User: The target is a bacterial DUF4926 domain-containing protein.

Target sequence: METAQIDTLISVIGRYCLLKRPVRDRDGVNHFNEKPKVLREVINLDRRMFLVEFSDGSTTFLFPDEVSIE

Starting minibinder sequence: QSLEENKEIISILFDRVSERYGKTPERKKLVEKAKKKALENLEKHKKKMKKIFDLVDEGSPEAAKEIAKLMKEILQ

Here is the predicted structure of the unmutated complex.
Amino acid sequence: METAQIDTLISVIGRYCLLKRPVRDRDGVNHFNEKPKVLREVINLDRRMFLVEFSDGSTTFLFPDEVSIE
Amino acid sequence: QSLEENKEIISILFDRVSERYGKTPERKKLVEKAKKKALENLEKHKKKMKKIFDLVDEGSPEAAKEIAKLMKEILQ
């Protein structure tokens, strides 16, 4: 991601997000009622996703409709 | 994006397909087979995967039939 795009879109890296519904991490553990931290955003198959980190250190990719960025 | 990261993202997307479409053991098995096959060659199956993921978001009975068809095509 180019630096100019980050500045234009308000950087989300390091920000926390609110889960709109329970989400499943890489290990199959369900998370809900948490505010995971956004580590990166990526685009795959024309789908924008956020790599997030939960408080237990686990990570997953979430879709924009699964979260609200604070 | 590295190939490893793309495979991880595709694996997560297939897990959502299993969750939303794979309500029966038969469907779960079909999803798992298609996932493994697609991960062997992401570029070959790119268009079919995108359609499957879009159809899972739609969630209609018609979408479910097309998902099954596309997964079987990946397995061929």
């Amino acid at each position: 991601m180019e630096t100019a795009q980050i500045d234009t879109l308000i950087s989300v890296i390091g920000r926390y997000c609110l889960l709109k519904r329970p989400v499943r991490d890489r290990d199959g553990v369900n998370h809900f009622n948490e505010k995971p931290k956004v580590l990166r955003e990526v685009i795959n198959l024309d789908r924008r996703m956020f790599l997030v980190e939960f408080s237990d250190g686990s990570t997953t990719f979430l879709f924009p409709d699964e979260v609200s960025i604070e | 994006q590295s190939l490893e990261e793309n495979k991880e993202i595709i694996s997560i997307l297939f897990d959502r397909v299993s969750e939303r479409y794979g309500k029966t053991p038969e469907r779960k098995k079909l999803v798992e087979k298609a996932k493994k096959k697609a991960l062997e060659n992401l570029e070959k199956h790119k268009k079919k995967m995108k359609k499957i993921f879009d159809l899972v978001d739609e969630g209609s009975p018609e979408a479910a039939k097309e998902i099954a068809k596309l997964m079987k095509e990946i397995l061929q």

Reply: All structures and changes in binding described here are computed, not measured.

User: Can you tell me whether p.Ile67Leu improves the binder's affinity for the target?

Reply: Yes, predicted affinity improves, and this mutant becomes the incumbent. Neither side chain at this helix 4 position steadily touches the target, so any effect is probably indirect. Binder Met49 gains contact with target Leu45, while binder Phe53 shifts from there to target Met49 and Phe63.

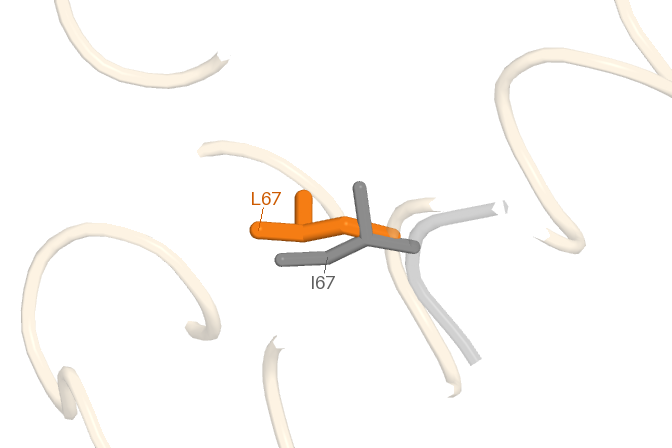
The p.Ile67Leu site, with no target residue close enough to draw; close-ups show old side chains gray, new ones orange and target residues blue. Only one of the repeated predictions is pictured each time, with dashes for its possible hydrogen bonds; the text goes by what most predictions agree on, which may be fewer bonds.

User: Is the p.Arg16Met mutant a poorer binder than the incumbent?

Reply: Yes, it is predicted to be far poorer. In helix 1, Arg16 rests against target Phe63 and forms a salt bridge with target Glu66. The mutant has no reliable pose, plausibly because methionine cannot supply that charge.

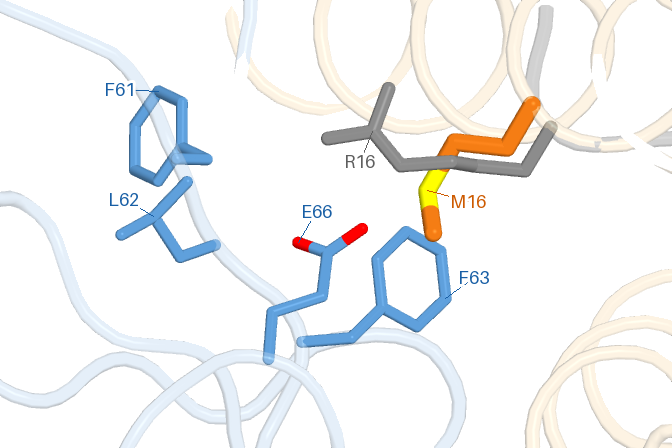
The p.Arg16Met edit overlaid on the earlier pose, with target Phe61, Phe63 and Glu66.

User: Would p.Glu5Ile, p.Ile12Met and p.Asp54Gly together help or hurt the interaction?

Reply: Hurt, the predictions say. Binder Glu5 and Asp54 pair with target Arg40 and Arg47 respectively, and binder Ile12 leans on target Phe61. Losing the acids may matter, but the mutant's placement is uncertain and no edit can be singled out.

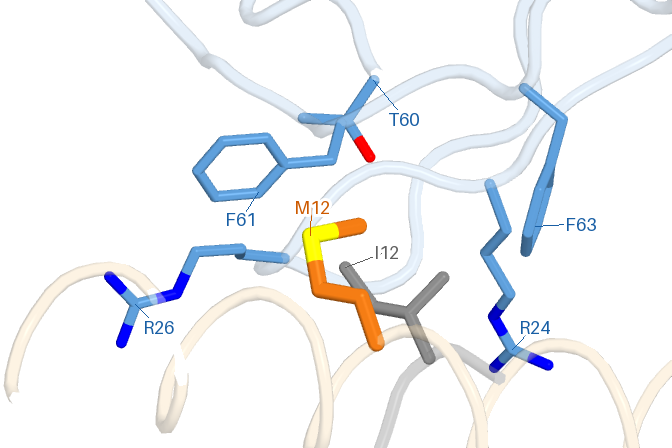
The p.Ile12Met edit beside target Arg26, Phe61 and Phe63.

User: Does p.Ile9Arg improve affinity?

Reply: No, predicted affinity drops sharply. Binder Ile9 nestles among target Asn44, Met49 and Phe61. No dependable pose emerges with arginine, whose length and charge probably suit this largely nonpolar patch badly.

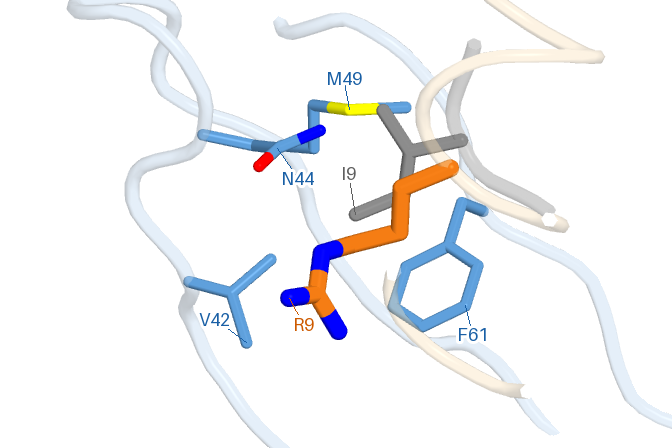
The p.Ile9Arg edit among target Val42, Asn44, Met49 and Phe61.

User: Does p.Leu13Glu make a poorer binder?

Reply: No, a far better one in the predictions, and it takes over as incumbent. In helix 1, Leu13 touches target Phe63. Glutamate keeps that contact and adds a salt bridge to target Arg47, the likely source of the gain. Binder Ile12 also reaches Phe63, although binder Lys50 loses its bridge to target Asp46.

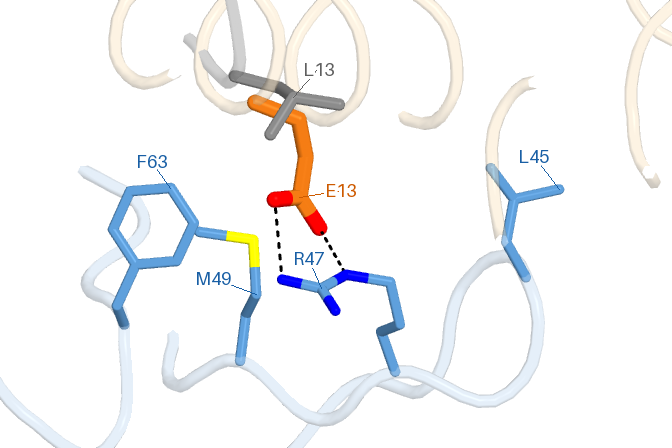
The p.Leu13Glu edit with target Leu45, Arg47, Met49 and Phe63.

User: Would p.Phe53Glu help or hurt?

Reply: It is predicted to hurt badly. Phe53, in binder helix 3, now lies against target Leu45 and Arg47. The mutant cannot be placed reliably, suggesting that an acid near Arg47 is no substitute for the nonpolar ring.

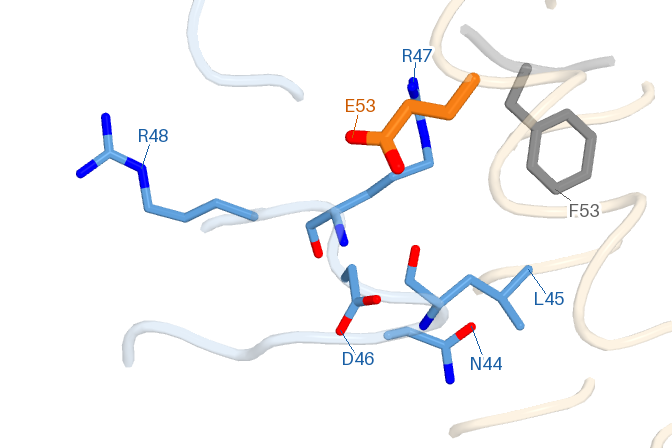
The p.Phe53Glu edit overlaid on the earlier pose, near target Leu45, Asp46 and Arg47.

User: Does affinity improve with p.Asn6Gln?

Reply: No, predicted affinity is about steady, so the incumbent stays. Binder Asn6 hydrogen-bonds to target Asn44, whereas the longer glutamine only grazes it. That bond appears dispensable.

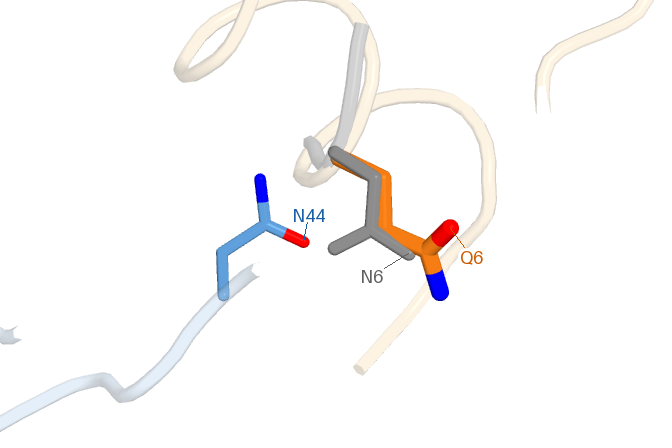
The p.Asn6Gln edit beside target Asn44.

User: Is the mutant with p.Asn6Glu, p.Glu13Gln and p.Asp57Glu a poorer binder?

Reply: Yes, poorer by prediction. Binder Glu6 loses the hydrogen bond to target Asn44, and binder Gln13 trades the salt bridge with target Arg47 for a hydrogen bond. Binder Glu57 keeps its Arg47 bridge but approaches the like-charged target Asp65. Neutralizing position 13 is a plausible cause, though it is not isolated.

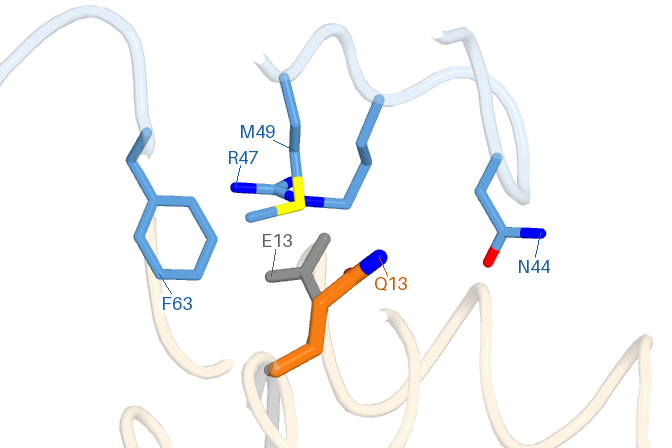
The p.Glu13Gln edit with target Asn44, Arg47, Met49 and Phe63.

User: Would p.Glu13Phe, p.Gly22Ala and p.Glu66Lys help or hurt?

Reply: Hurt, by a large predicted margin. Binder Phe13 touches target Leu45, Met49 and Phe63 but cannot pair with Arg47, and binder Arg16 loses a bridge to target Asp65. Binder positions 22 and 66 make no lasting target contact before or after. Nonpolar contact seemingly fails to replace the charge pairs, though the other edits could act indirectly.

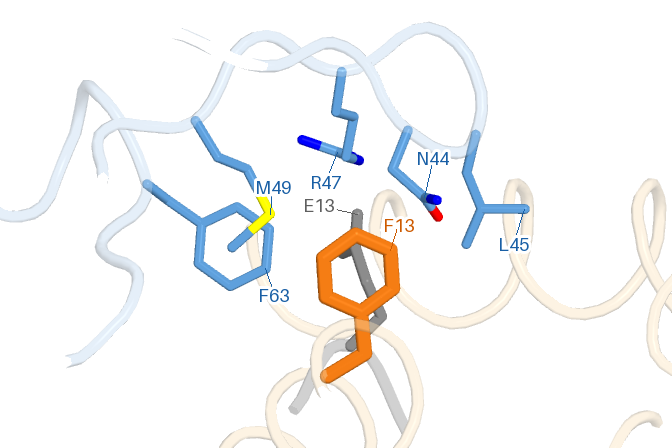
The p.Glu13Phe edit among target Leu45, Arg47, Met49 and Phe63.

User: Can you tell me whether p.Glu5Tyr improves affinity?

Reply: No, computed affinity falls steeply. Binder Glu5 bridges to target Arg40 and touches Phe61, while tyrosine finds no stable partner. Binder Gln1, Asn6 and Glu8 also lose contacts, so the acid may anchor this end of helix 1.

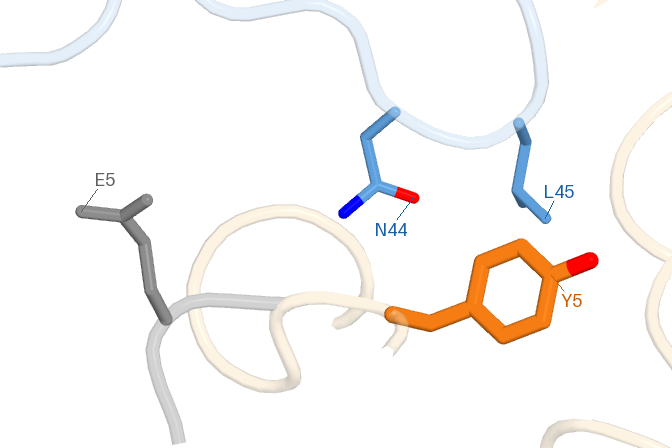
The p.Glu5Tyr edit, with the old binder overlaid on the new pose, near target Asn44 and Leu45.

User: Do p.Asn6Thr, p.Glu13Phe and p.Asp57Tyr make a poorer binder?

Reply: Yes, a much poorer one is expected. Binder Thr6 only brushes target Asn44, Phe13 meets target Leu45 and Phe63, and Tyr57 rests on target Asp65. Positions 13 and 57 both give up salt bridges to target Arg47, which may explain the decline.

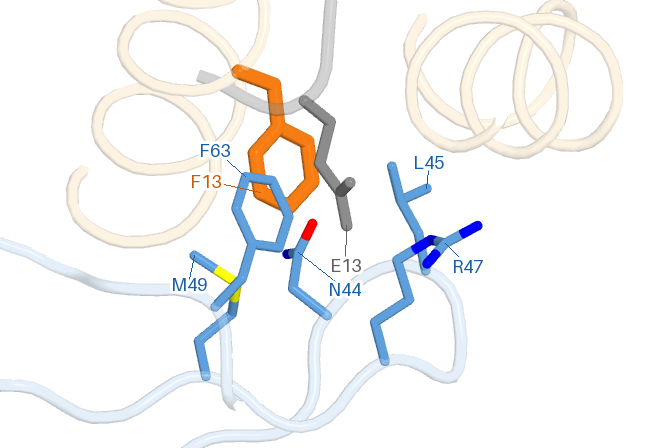
The p.Glu13Phe edit with target Asn44, Leu45, Arg47 and Phe63.

User: Would combining p.Arg20Ile, p.Lys50Tyr and p.Phe53Tyr help or hurt?

Reply: Hurt considerably, as modelled. In the incumbent, Arg20 pairs with target Asp65, Lys50 touches target Leu45 and Asp46, and Phe53 covers Leu45 and Arg47. Without a trustworthy mutant pose, the lost charges and added hydroxyls cannot be weighed separately.

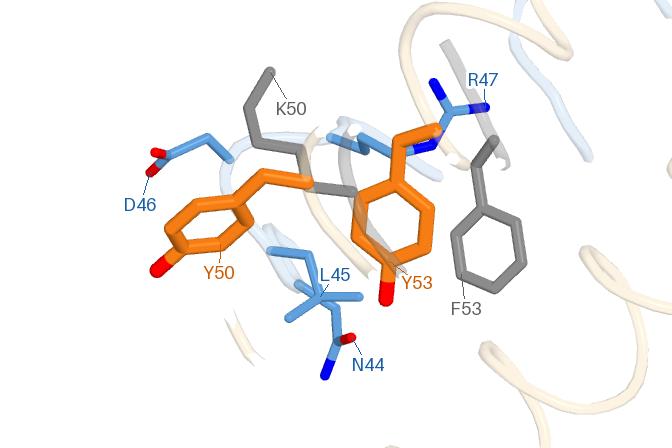
The p.Lys50Tyr and p.Phe53Tyr edits overlaid on the earlier pose, near target Leu45, Asp46 and Arg47.

User: Do p.Asp15Arg, p.Lys35Arg and p.Asp57Glu improve affinity?

Reply: Yes, predicted affinity rises, making this the incumbent. Binder position 15, previously without a partner, now sits near the like-charged target Arg24, and position 35 in helix 2 still has no steady contact. Binder Glu57 retains the bridge to target Arg47 but nears target Asp65. Binder Arg16 and Arg20 lose bridges to target Glu66 and Asp65 respectively. These contacts do not explain the gain.

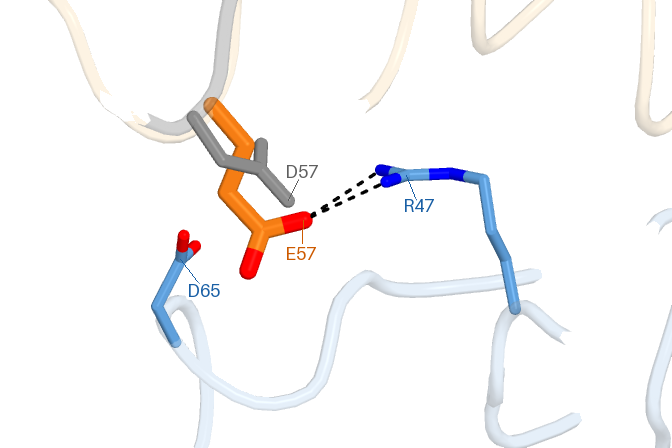
The p.Asp57Glu edit with target Arg47 and Asp65.

User: Is the mutant carrying p.Gln1Ser, p.Glu5Lys and p.Asp54Asn a poorer binder?

Reply: Yes, predicted to be far poorer, with no convincing pose. Binder Gln1 touches target Val42 and hydrogen-bonds to the Ile43 backbone, while binder Glu5 and Asp54 pair with target Arg40 and Arg47. Reversing one acid's charge and neutralizing the other probably contributes.

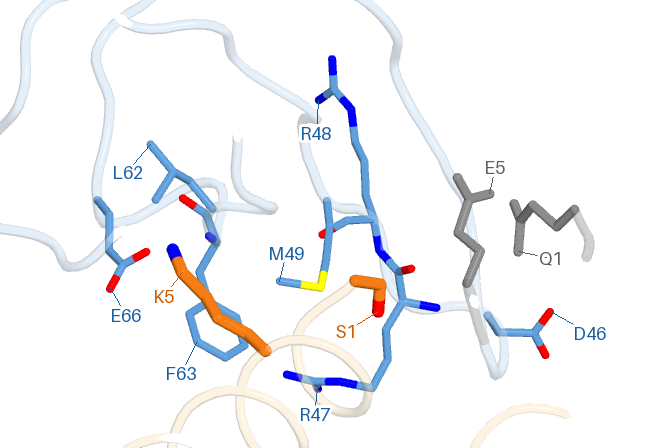
The p.Glu5Lys and p.Gln1Ser edits overlaid on the earlier pose, with target residues including Arg47, Met49 and Phe63.

User: Would p.Glu13Met, p.Arg16Ile and p.Glu57Pro help or hurt?

Reply: Hurt greatly, in the predictions. Binder Glu13 and Glu57 bridge to target Arg47, and binder Arg16 to target Asp65. The mutant's pose is unresolved, but its replacements all lack charge, and proline may also distort helix 3.

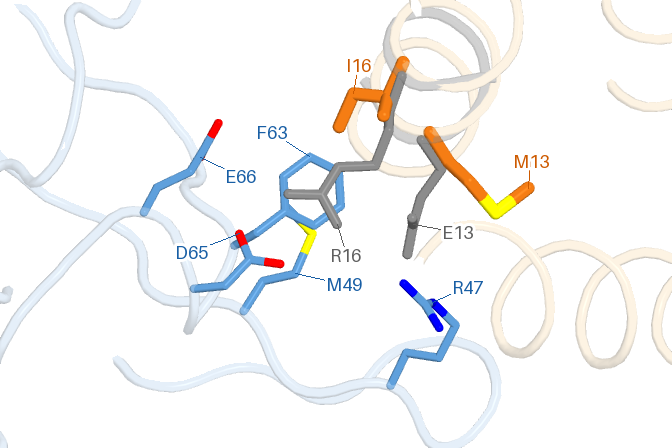
The p.Arg16Ile and p.Glu13Met edits overlaid on the earlier pose, near target Arg47, Phe63 and Asp65.

User: Does p.Glu19Pro improve affinity?

Reply: No, modelled affinity plunges, and no reliable pose remains. Binder Glu19 only skims target Arg21, so lost contact explains little. More likely proline, lacking a backbone amide hydrogen, disrupts helix 1.

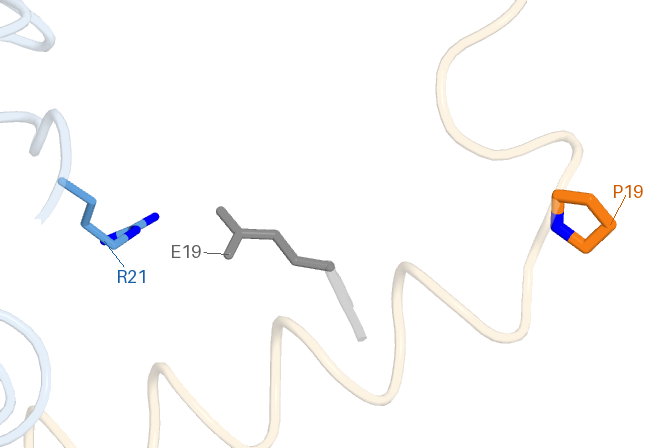
The p.Glu19Pro edit overlaid on the earlier pose, beside target Arg21.

User: Does p.Phe53Glu make a poorer binder than the present incumbent?

Reply: Yes, again far poorer by prediction. Binder Phe53 still lies against target Leu45 and Arg47, and glutamate again leaves the pose uncertain, reinforcing the case for a nonpolar side chain here.

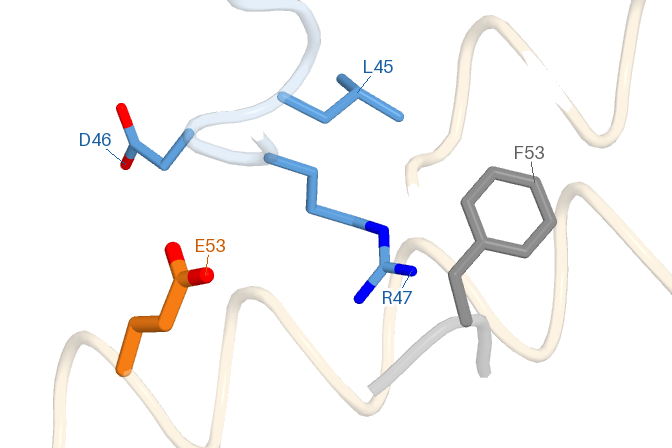
The p.Phe53Glu edit overlaid on the earlier pose, with target Leu45, Asp46 and Arg47.

User: Which design comes out best?

Reply: The incumbent, carrying p.Leu13Glu, p.Asp15Arg, p.Lys35Arg, p.Asp57Glu and p.Ile67Leu. It is predicted to bind far better than the starting design, with a confidently modelled interface.

Final sequence: QSLEENKEIISIEFRRVSERYGKTPERKKLVEKARKKALENLEKHKKKMKKIFDLVEEGSPEAAKELAKLMKEILQ

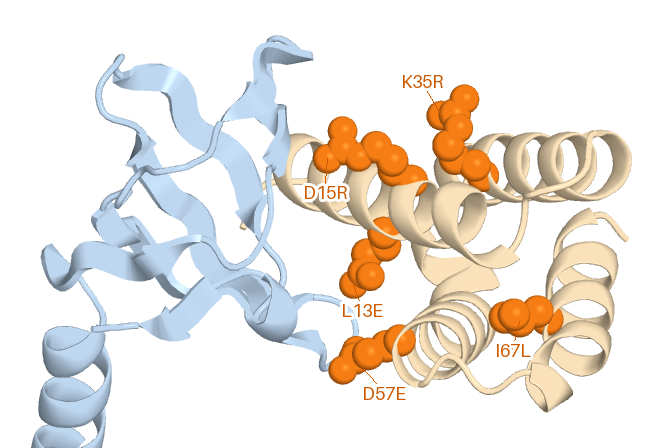
The final complex, with the target pale blue, the binder pale orange and the changed side chains as orange spheres.

User: What does this target want from a binder?

Reply: The predictions favor nonpolar contact flanked by salt bridges, supplied by binder helices 1 and 3. Binder Ile9 and Ile12 cover the patch formed by target Met49, Phe61 and Phe63, while binder Ile10, Met49 and Phe53 meet target Leu45.

Acids are favored opposite the target's arginines: binder Glu5 facing Arg40 and, especially, Glu13 facing Arg47. Binder Asp54 and Glu57 also pair with Arg47, though neither is tested alone. Position 16 favors arginine, which touches target Phe63 and reaches Asp65 or Glu66. Position 6 tolerates glutamine.

The predictions argue against charged replacements for binder Ile9 and Phe53, removing the charge at positions 5, 13 or 16, and putting proline in the contacting helices.